The target was a transcriptional regulator from Escherichia coli, possibly a single domain of it.

Target sequence: MKEGNSDYREKTLGVDIKSKILIPGCVSESVFDLLIELSSIHSKKIINALHDYLVLGVDRKTACGRYGASISYFSIALGRVFHTNQIVSQLIYHYQS

Starting minibinder sequence: MSEEEEEELFRRLKRLLKKLNKVFERLEELYEKGEPGEEAEKLEKELRKLRKETMEVVEKFSS

Every structure and every shift in binding described here was computed, not measured.

## Candidate 1

We began with three changes to the binder: N21->R in helix 1, and R51->Q and T54->S in helix 2. N21 had hydrogen-bonded to target R80. R51 had lain against target H83, with a backbone hydrogen bond to it, and T54 had touched H83 and I87.

So modified, the binder was predicted to bind far more readily, and it became the incumbent. R21 only grazed target S40 and R80, Q51 kept just its packing against H83, and S54 hydrogen-bonded to H83. Binder M55 also reached target I87, while F24 and E25 loosened from target S40 and H42. The new serine bond may have helped, but no single change could be credited.

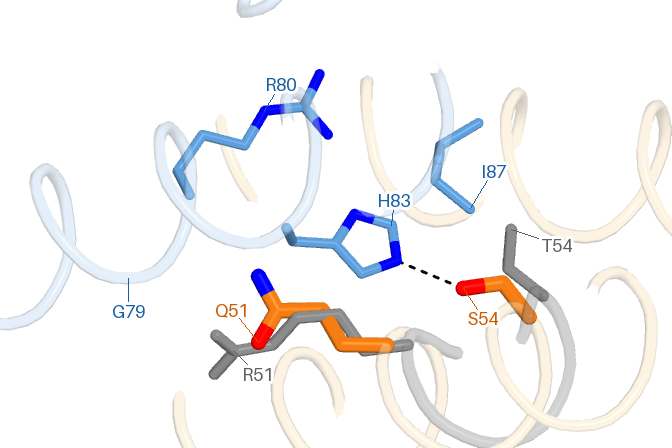
R51->Q and T54->S near target R80, H83 and I87, with old side chains gray, new ones orange and target residues blue. Throughout, dashed lines are the polar contacts of just the one model drawn; the text counts only contacts that most of the models share.

## Candidate 2

Next came E28->K in helix 1. Binder E28 had hydrogen-bonded to the backbone of target loop residues H42 and S43 and to the H42 side chain, and had rested against both residues and Y73.

This change yielded a far looser binder in the prediction, with no reliable placement on the target. A carboxylate can accept hydrogen bonds from backbone NH groups. Lysine, positively charged and only a donor, presumably could not take over.

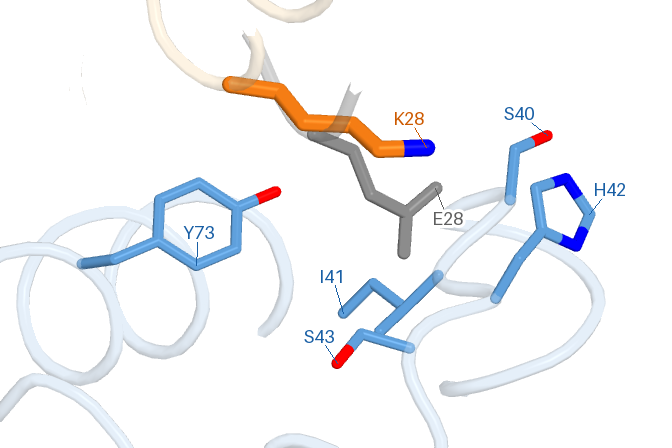
E28->K beside target H42, S43 and Y73.

## Candidate 3

This candidate combined E28->L with V58->M and S62->Q in helix 2. Binder E28 had held the target loop, V58 had touched target I87 and Q90, and S62 had hydrogen-bonded to Q90 and leaned on Y93.

In sum, it was a large predicted setback, and no dependable complex emerged. Leucine's side chain cannot hydrogen-bond to the loop, a plausible cause, though the other changes may have contributed.

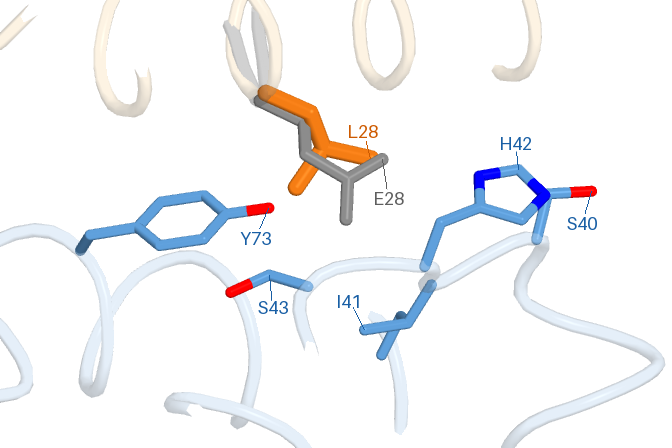
E28->L, overlaid on the incumbent's bound position, near target H42, S43 and Y73.

## Candidate 4

Here we had L20->F, E28->D and F61->L. Besides E28 at the loop, these replaced binder L20, which had brushed target R80 and H83, and F61, which had lain against target H94.

The trio seemed, by computation, strongly unfavorable to binding, and the binder's position became uncertain. Aspartate kept the charge but was one carbon shorter, perhaps too short to reach the loop. Its effect could not be separated from the others.

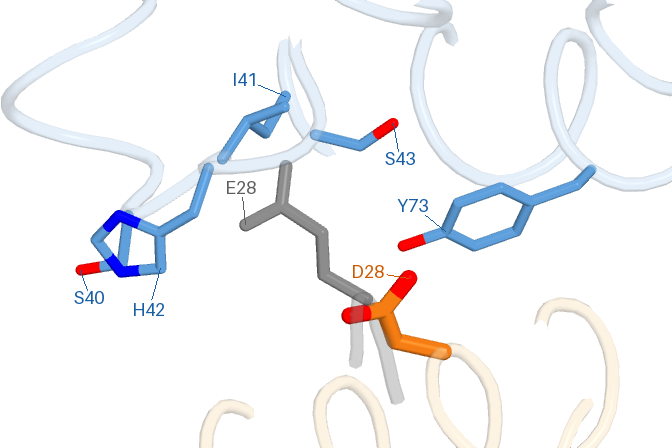
E28->D beside target H42, S43 and Y73.

## Candidate 5

E28->D was then paired with L13->A and R21->M, all in helix 1. Binder L13 had been in marginal contact with target I87, and R21 with S40 and R80.

Predicted binding fell sharply, again without a trustworthy arrangement. Sharing E28->D with the previous candidate strengthened the suspicion that reach mattered, although trimming L13 could also have disturbed the binder's own packing.

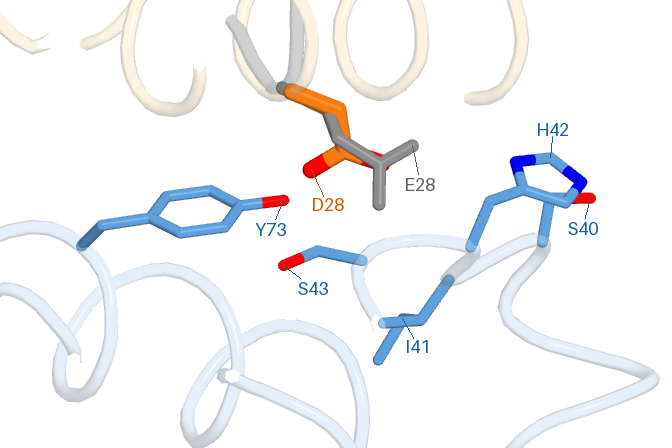
E28->D, overlaid on the incumbent's bound position, near target H42, S43 and Y73.

## Candidate 6

The changes were E28->Q, plus E44->L and S62->Y in helix 2. Binder E28 had gripped the loop, E44 had touched target I76, and S62 had contacted target Q90 and Y93.

With these, the binder was expected to bind far less readily. Q28 hydrogen-bonded to the backbone of target S40 and H42, abandoning S43. L44 still touched I76, while Y62 lay against target K18 and Y93 without the bond to Q90. Binder L27 gained target I76, and F24 lost A77. Disturbed hydrogen bonds at both ends of the interface may have added up.

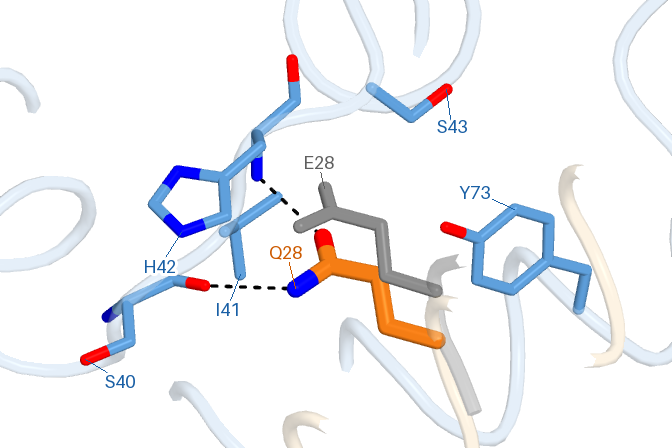
E28->Q beside target S40, H42, S43 and Y73.

## Candidate 7

F24->L altered the middle of helix 1, where the binder's phenyl ring had nestled among target I41, Y73, I76, A77 and R80.

Applied to the incumbent, it gave a much weaker modelled binder. L24 retained only Y73 and R80. Leucine was still hydrophobic, but apparently too small to fill this largely nonpolar hollow.

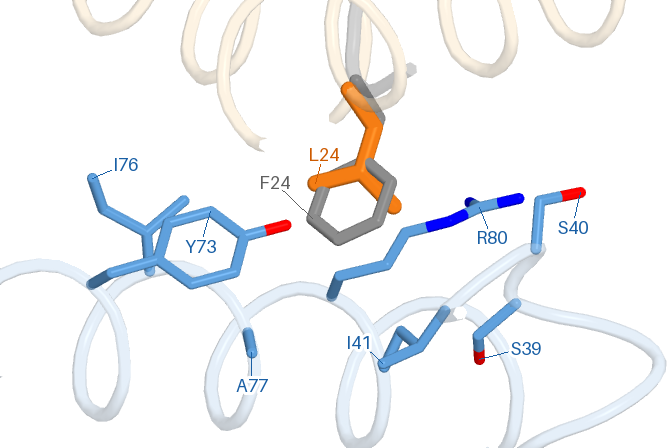
F24->L among target I41, Y73, I76, A77 and R80.

## Candidate 8

S62->N came at the end of helix 2, where the binder's serine had hydrogen-bonded to target Q90 and touched Y93.

The predicted verdict was an improvement, and this became the incumbent. N62 kept both interactions, added hydrogen bonds to the backbone of target Q90 and H94, and settled against H94. Binder V58 also picked up target L91. The longer amide, both donor and acceptor, probably reached partners that serine could not.

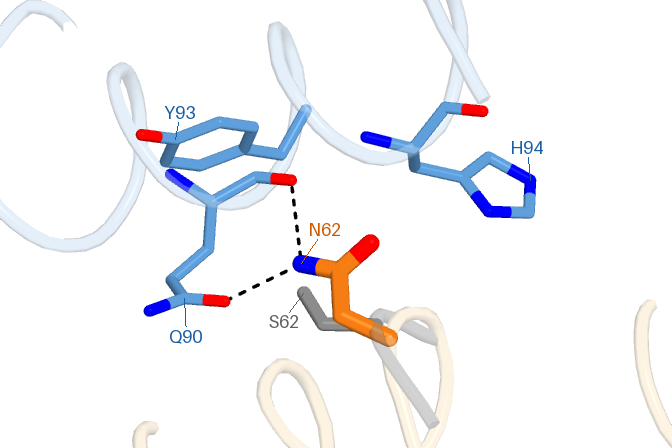
S62->N beside target Q90, Y93 and H94.

## Candidate 9

M55->I replaced a helix 2 methionine that had rested on target H83, Q86 and I87.

It appeared inconsequential for predicted binding and was not kept. Isoleucine touched the same residues, suggesting that this surface accepted a branched hydrophobic side chain as well as a flexible one.

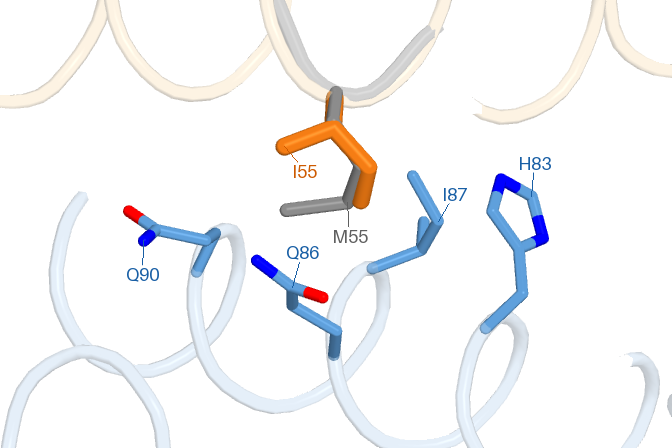
M55->I against target H83, Q86 and I87.

## Candidate 10

E53->Q removed a negative charge from helix 2, at a binder position with no lasting target contact.

Computed binding stayed put, and so did the incumbent. Q53 made no steady contact either, so the charge probably mattered little to the target.

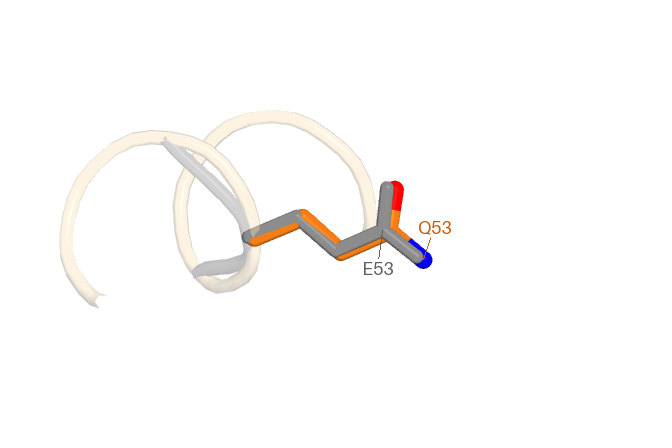
E53->Q, with no target residue close enough to be drawn.

## Candidate 11

E28->Q was now tried alone, at the glutamate that had bonded to target H42 and S43 and lain against Y73.

The binder was predicted to bind less readily. Q28 bonded to the backbone of target S40 and H42 and touched I41, but lost S43, Y73 and the bond to the H42 side chain. Binder E32 gained a hydrogen bond to target Y73, yet F24 slipped from Y73 and A77, and V58 from L91. Glutamine had the length, but swapping a charged oxygen for an NH2 group seemed to shift the loop contacts and unsettle the packing.

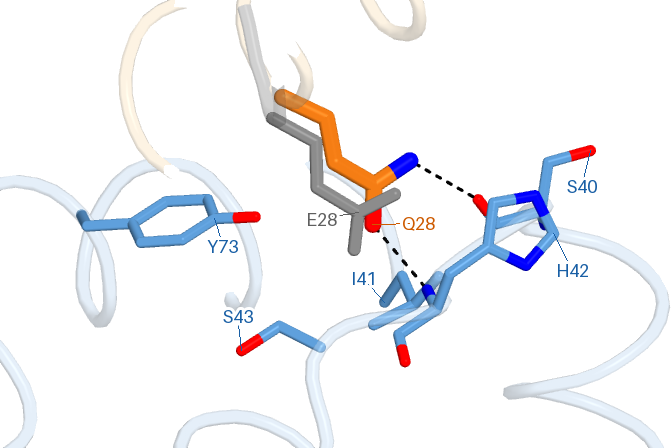
E28->Q near target S40, I41, H42 and S43.

## Candidate 12

Y31->F removed the hydroxyl from a helix 1 tyrosine that had lain against target Y73 and I76.

This yielded a binder predicted to match the incumbent, which stayed. F31 kept both contacts, so the hydroxyl appeared dispensable.

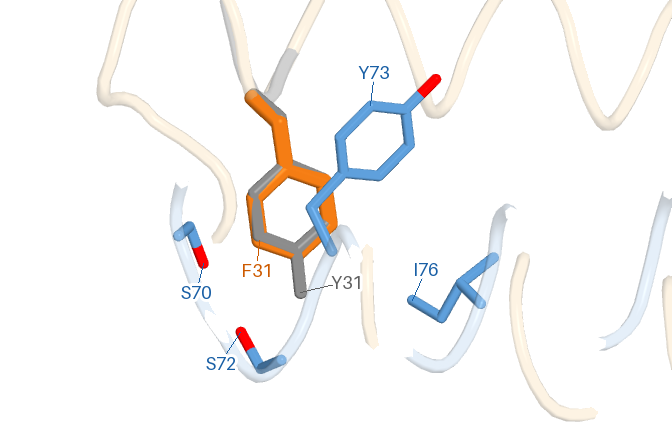
Y31->F against target Y73 and I76.

## Candidate 13

V58->T exchanged a methyl for a hydroxyl in helix 2, where the binder's valine had touched target I87, Q90 and L91.

It amounted to a predicted gain and became the incumbent. T58 itself touched only Q90, but binder F10 now met target H94, and L17 met I87. N62 traded its bond to the H94 backbone for one to the side chain. A small resettling of the helices may have helped, since threonine's own contacts did not explain the result.

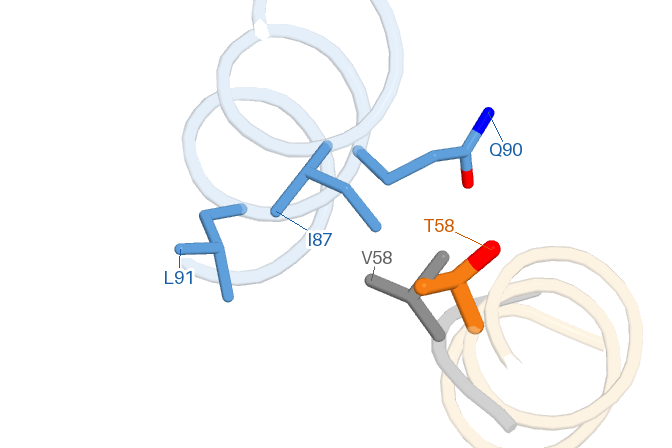
V58->T near target I87, Q90 and L91.

## Candidate 14

E25->D shortened a helix 1 side chain that had only skimmed target S40 and H42.

The change seemed to make no difference to modelled binding and was dropped. D25 just brushed S40, and binder R21 lost its packing there. These peripheral contacts apparently counted for little.

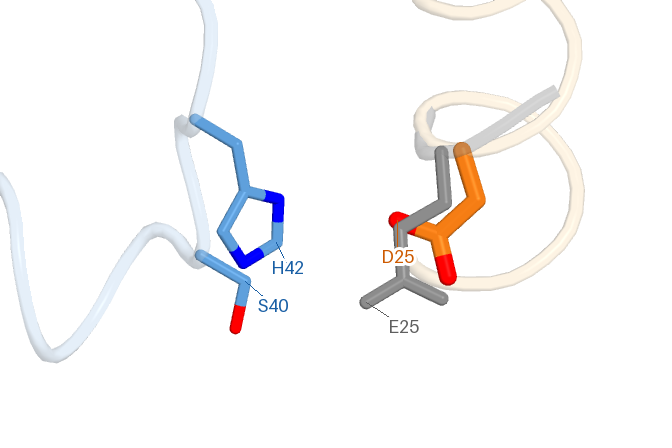
E25->D near target S40 and H42.

## Candidate 15

K18->R swapped positive side chains in the binder's helix 1, where the lysine had made no persistent target contact.

Predicted binding held level, leaving the incumbent in place. Arginine found no steady partner on the target either.

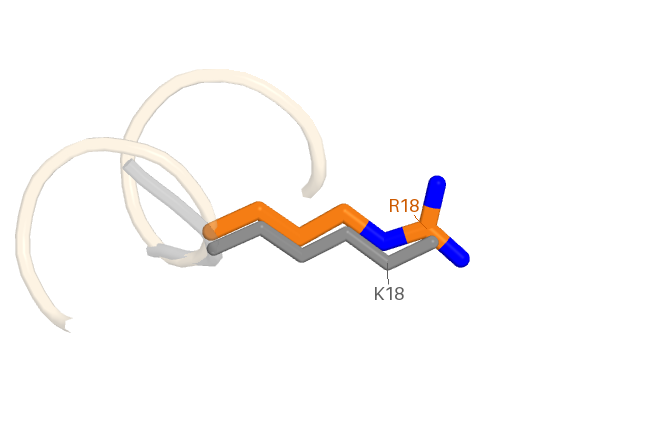
K18->R, with no target residue within drawing range.

## Candidate 16

K14->R made the same swap a turn earlier, at another binder lysine without a stable target contact.

The binder was expected to bind as before, and the change was set aside. R14 also stayed clear of the target, the likely reason that nothing was gained.

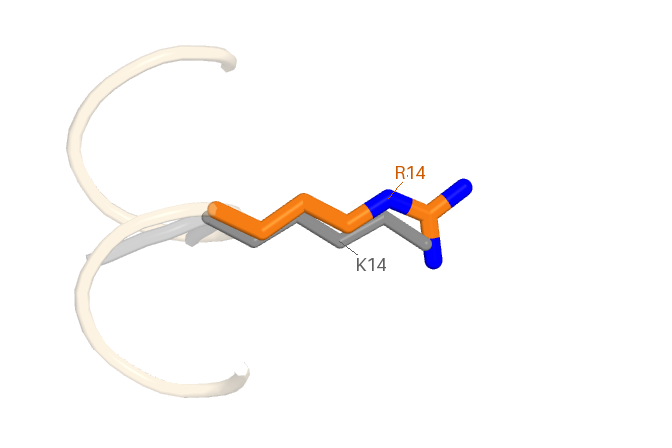
K14->R, with no target residue near enough to show.

## Candidate 17

M55->I returned, now in an incumbent carrying T58. The methionine had still been resting on target H83, Q86 and I87.

The result was a binder computed to be equivalent, so M55 stayed. I55 covered the same residues, and the tolerance seen earlier appeared to survive the nearby threonine.

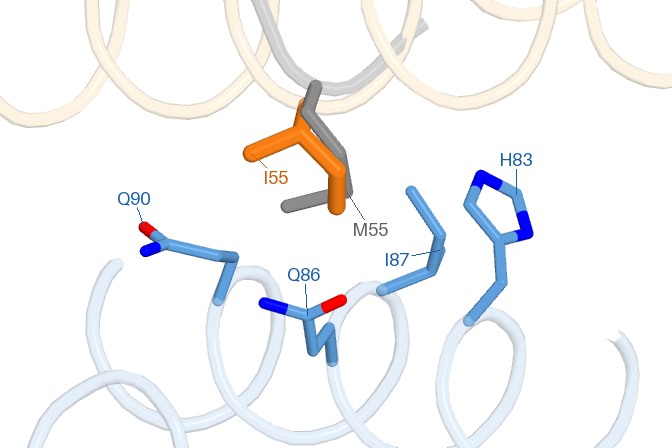
M55->I beside target H83, Q86 and I87.

## Candidate 18

This candidate carried R21->Y, Q51->T and S54->N. Binder R21 had touched target S40, Q51 had lain against target H83, and S54 had hydrogen-bonded to H83.

Together they were a major predicted setback, with no credible bound arrangement. A rigid ring at 21 or a larger side chain at 54 might have crowded the target, and threonine at 51 might have fallen short of H83, but the causes could not be separated.

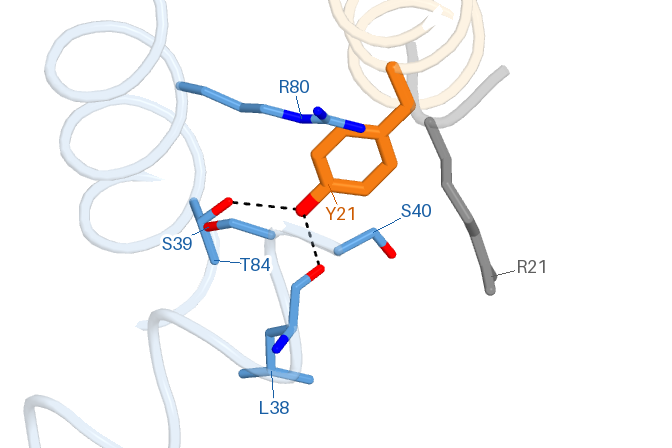
R21->Y near target S39, S40 and R80.

## Candidate 19

Y31->A cut back to a methyl group the binder side chain that had covered target Y73 and I76.

It appeared highly unfavorable to predicted binding, and the binder could no longer be placed reliably. Since phenylalanine had been tolerated, the loss of the ring's broad nonpolar surface was the likely cause.

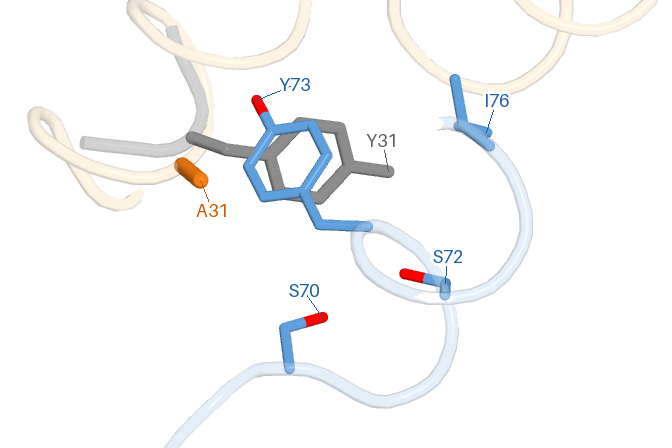
Y31->A near target Y73 and I76.

## What the predictions favored

The best design was candidate 13, carrying N21->R, R51->Q, T54->S, V58->T and S62->N. It was predicted to bind far better than the start, through a confidently modelled interface.

Final sequence: MSEEEEEELFRRLKRLLKKLRKVFERLEELYEKGEPGEEAEKLEKELRKLQKESMEVTEKFNS

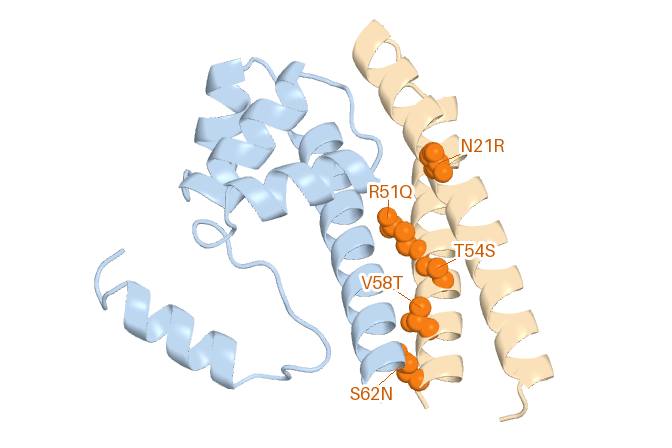
The final complex, with the target pale blue, the binder pale orange and side chains that differ from the start as orange spheres.

On helix 1, the predictions favored glutamate at binder position 28, with the reach and charge to hold the target loop at H42 and S43. They favored phenylalanine at 24, filling the hollow among target I41, Y73, I76, A77 and R80, and an aromatic ring at 31, either tyrosine or phenylalanine, over Y73 and I76.

On helix 2, they favored asparagine at 62 for hydrogen bonds to target Q90 and H94, and threonine over valine at 58. Methionine or isoleucine served at 55, against target H83, Q86 and I87. Q51 and S54 at target H83, along with R21, were supported only as a group. Binder F61 lay against target L91 and H94 but was never tested alone.

Conservative changes at binder positions 14, 18, 25 and 53 offered no predicted gain. The things to avoid were shrinking the rings at 24 and 31, combining Y21, T51 and N54, and replacing E28: lysine and glutamine each lowered predicted binding alone, and aspartate and leucine appeared only in candidates predicted to bind far worse.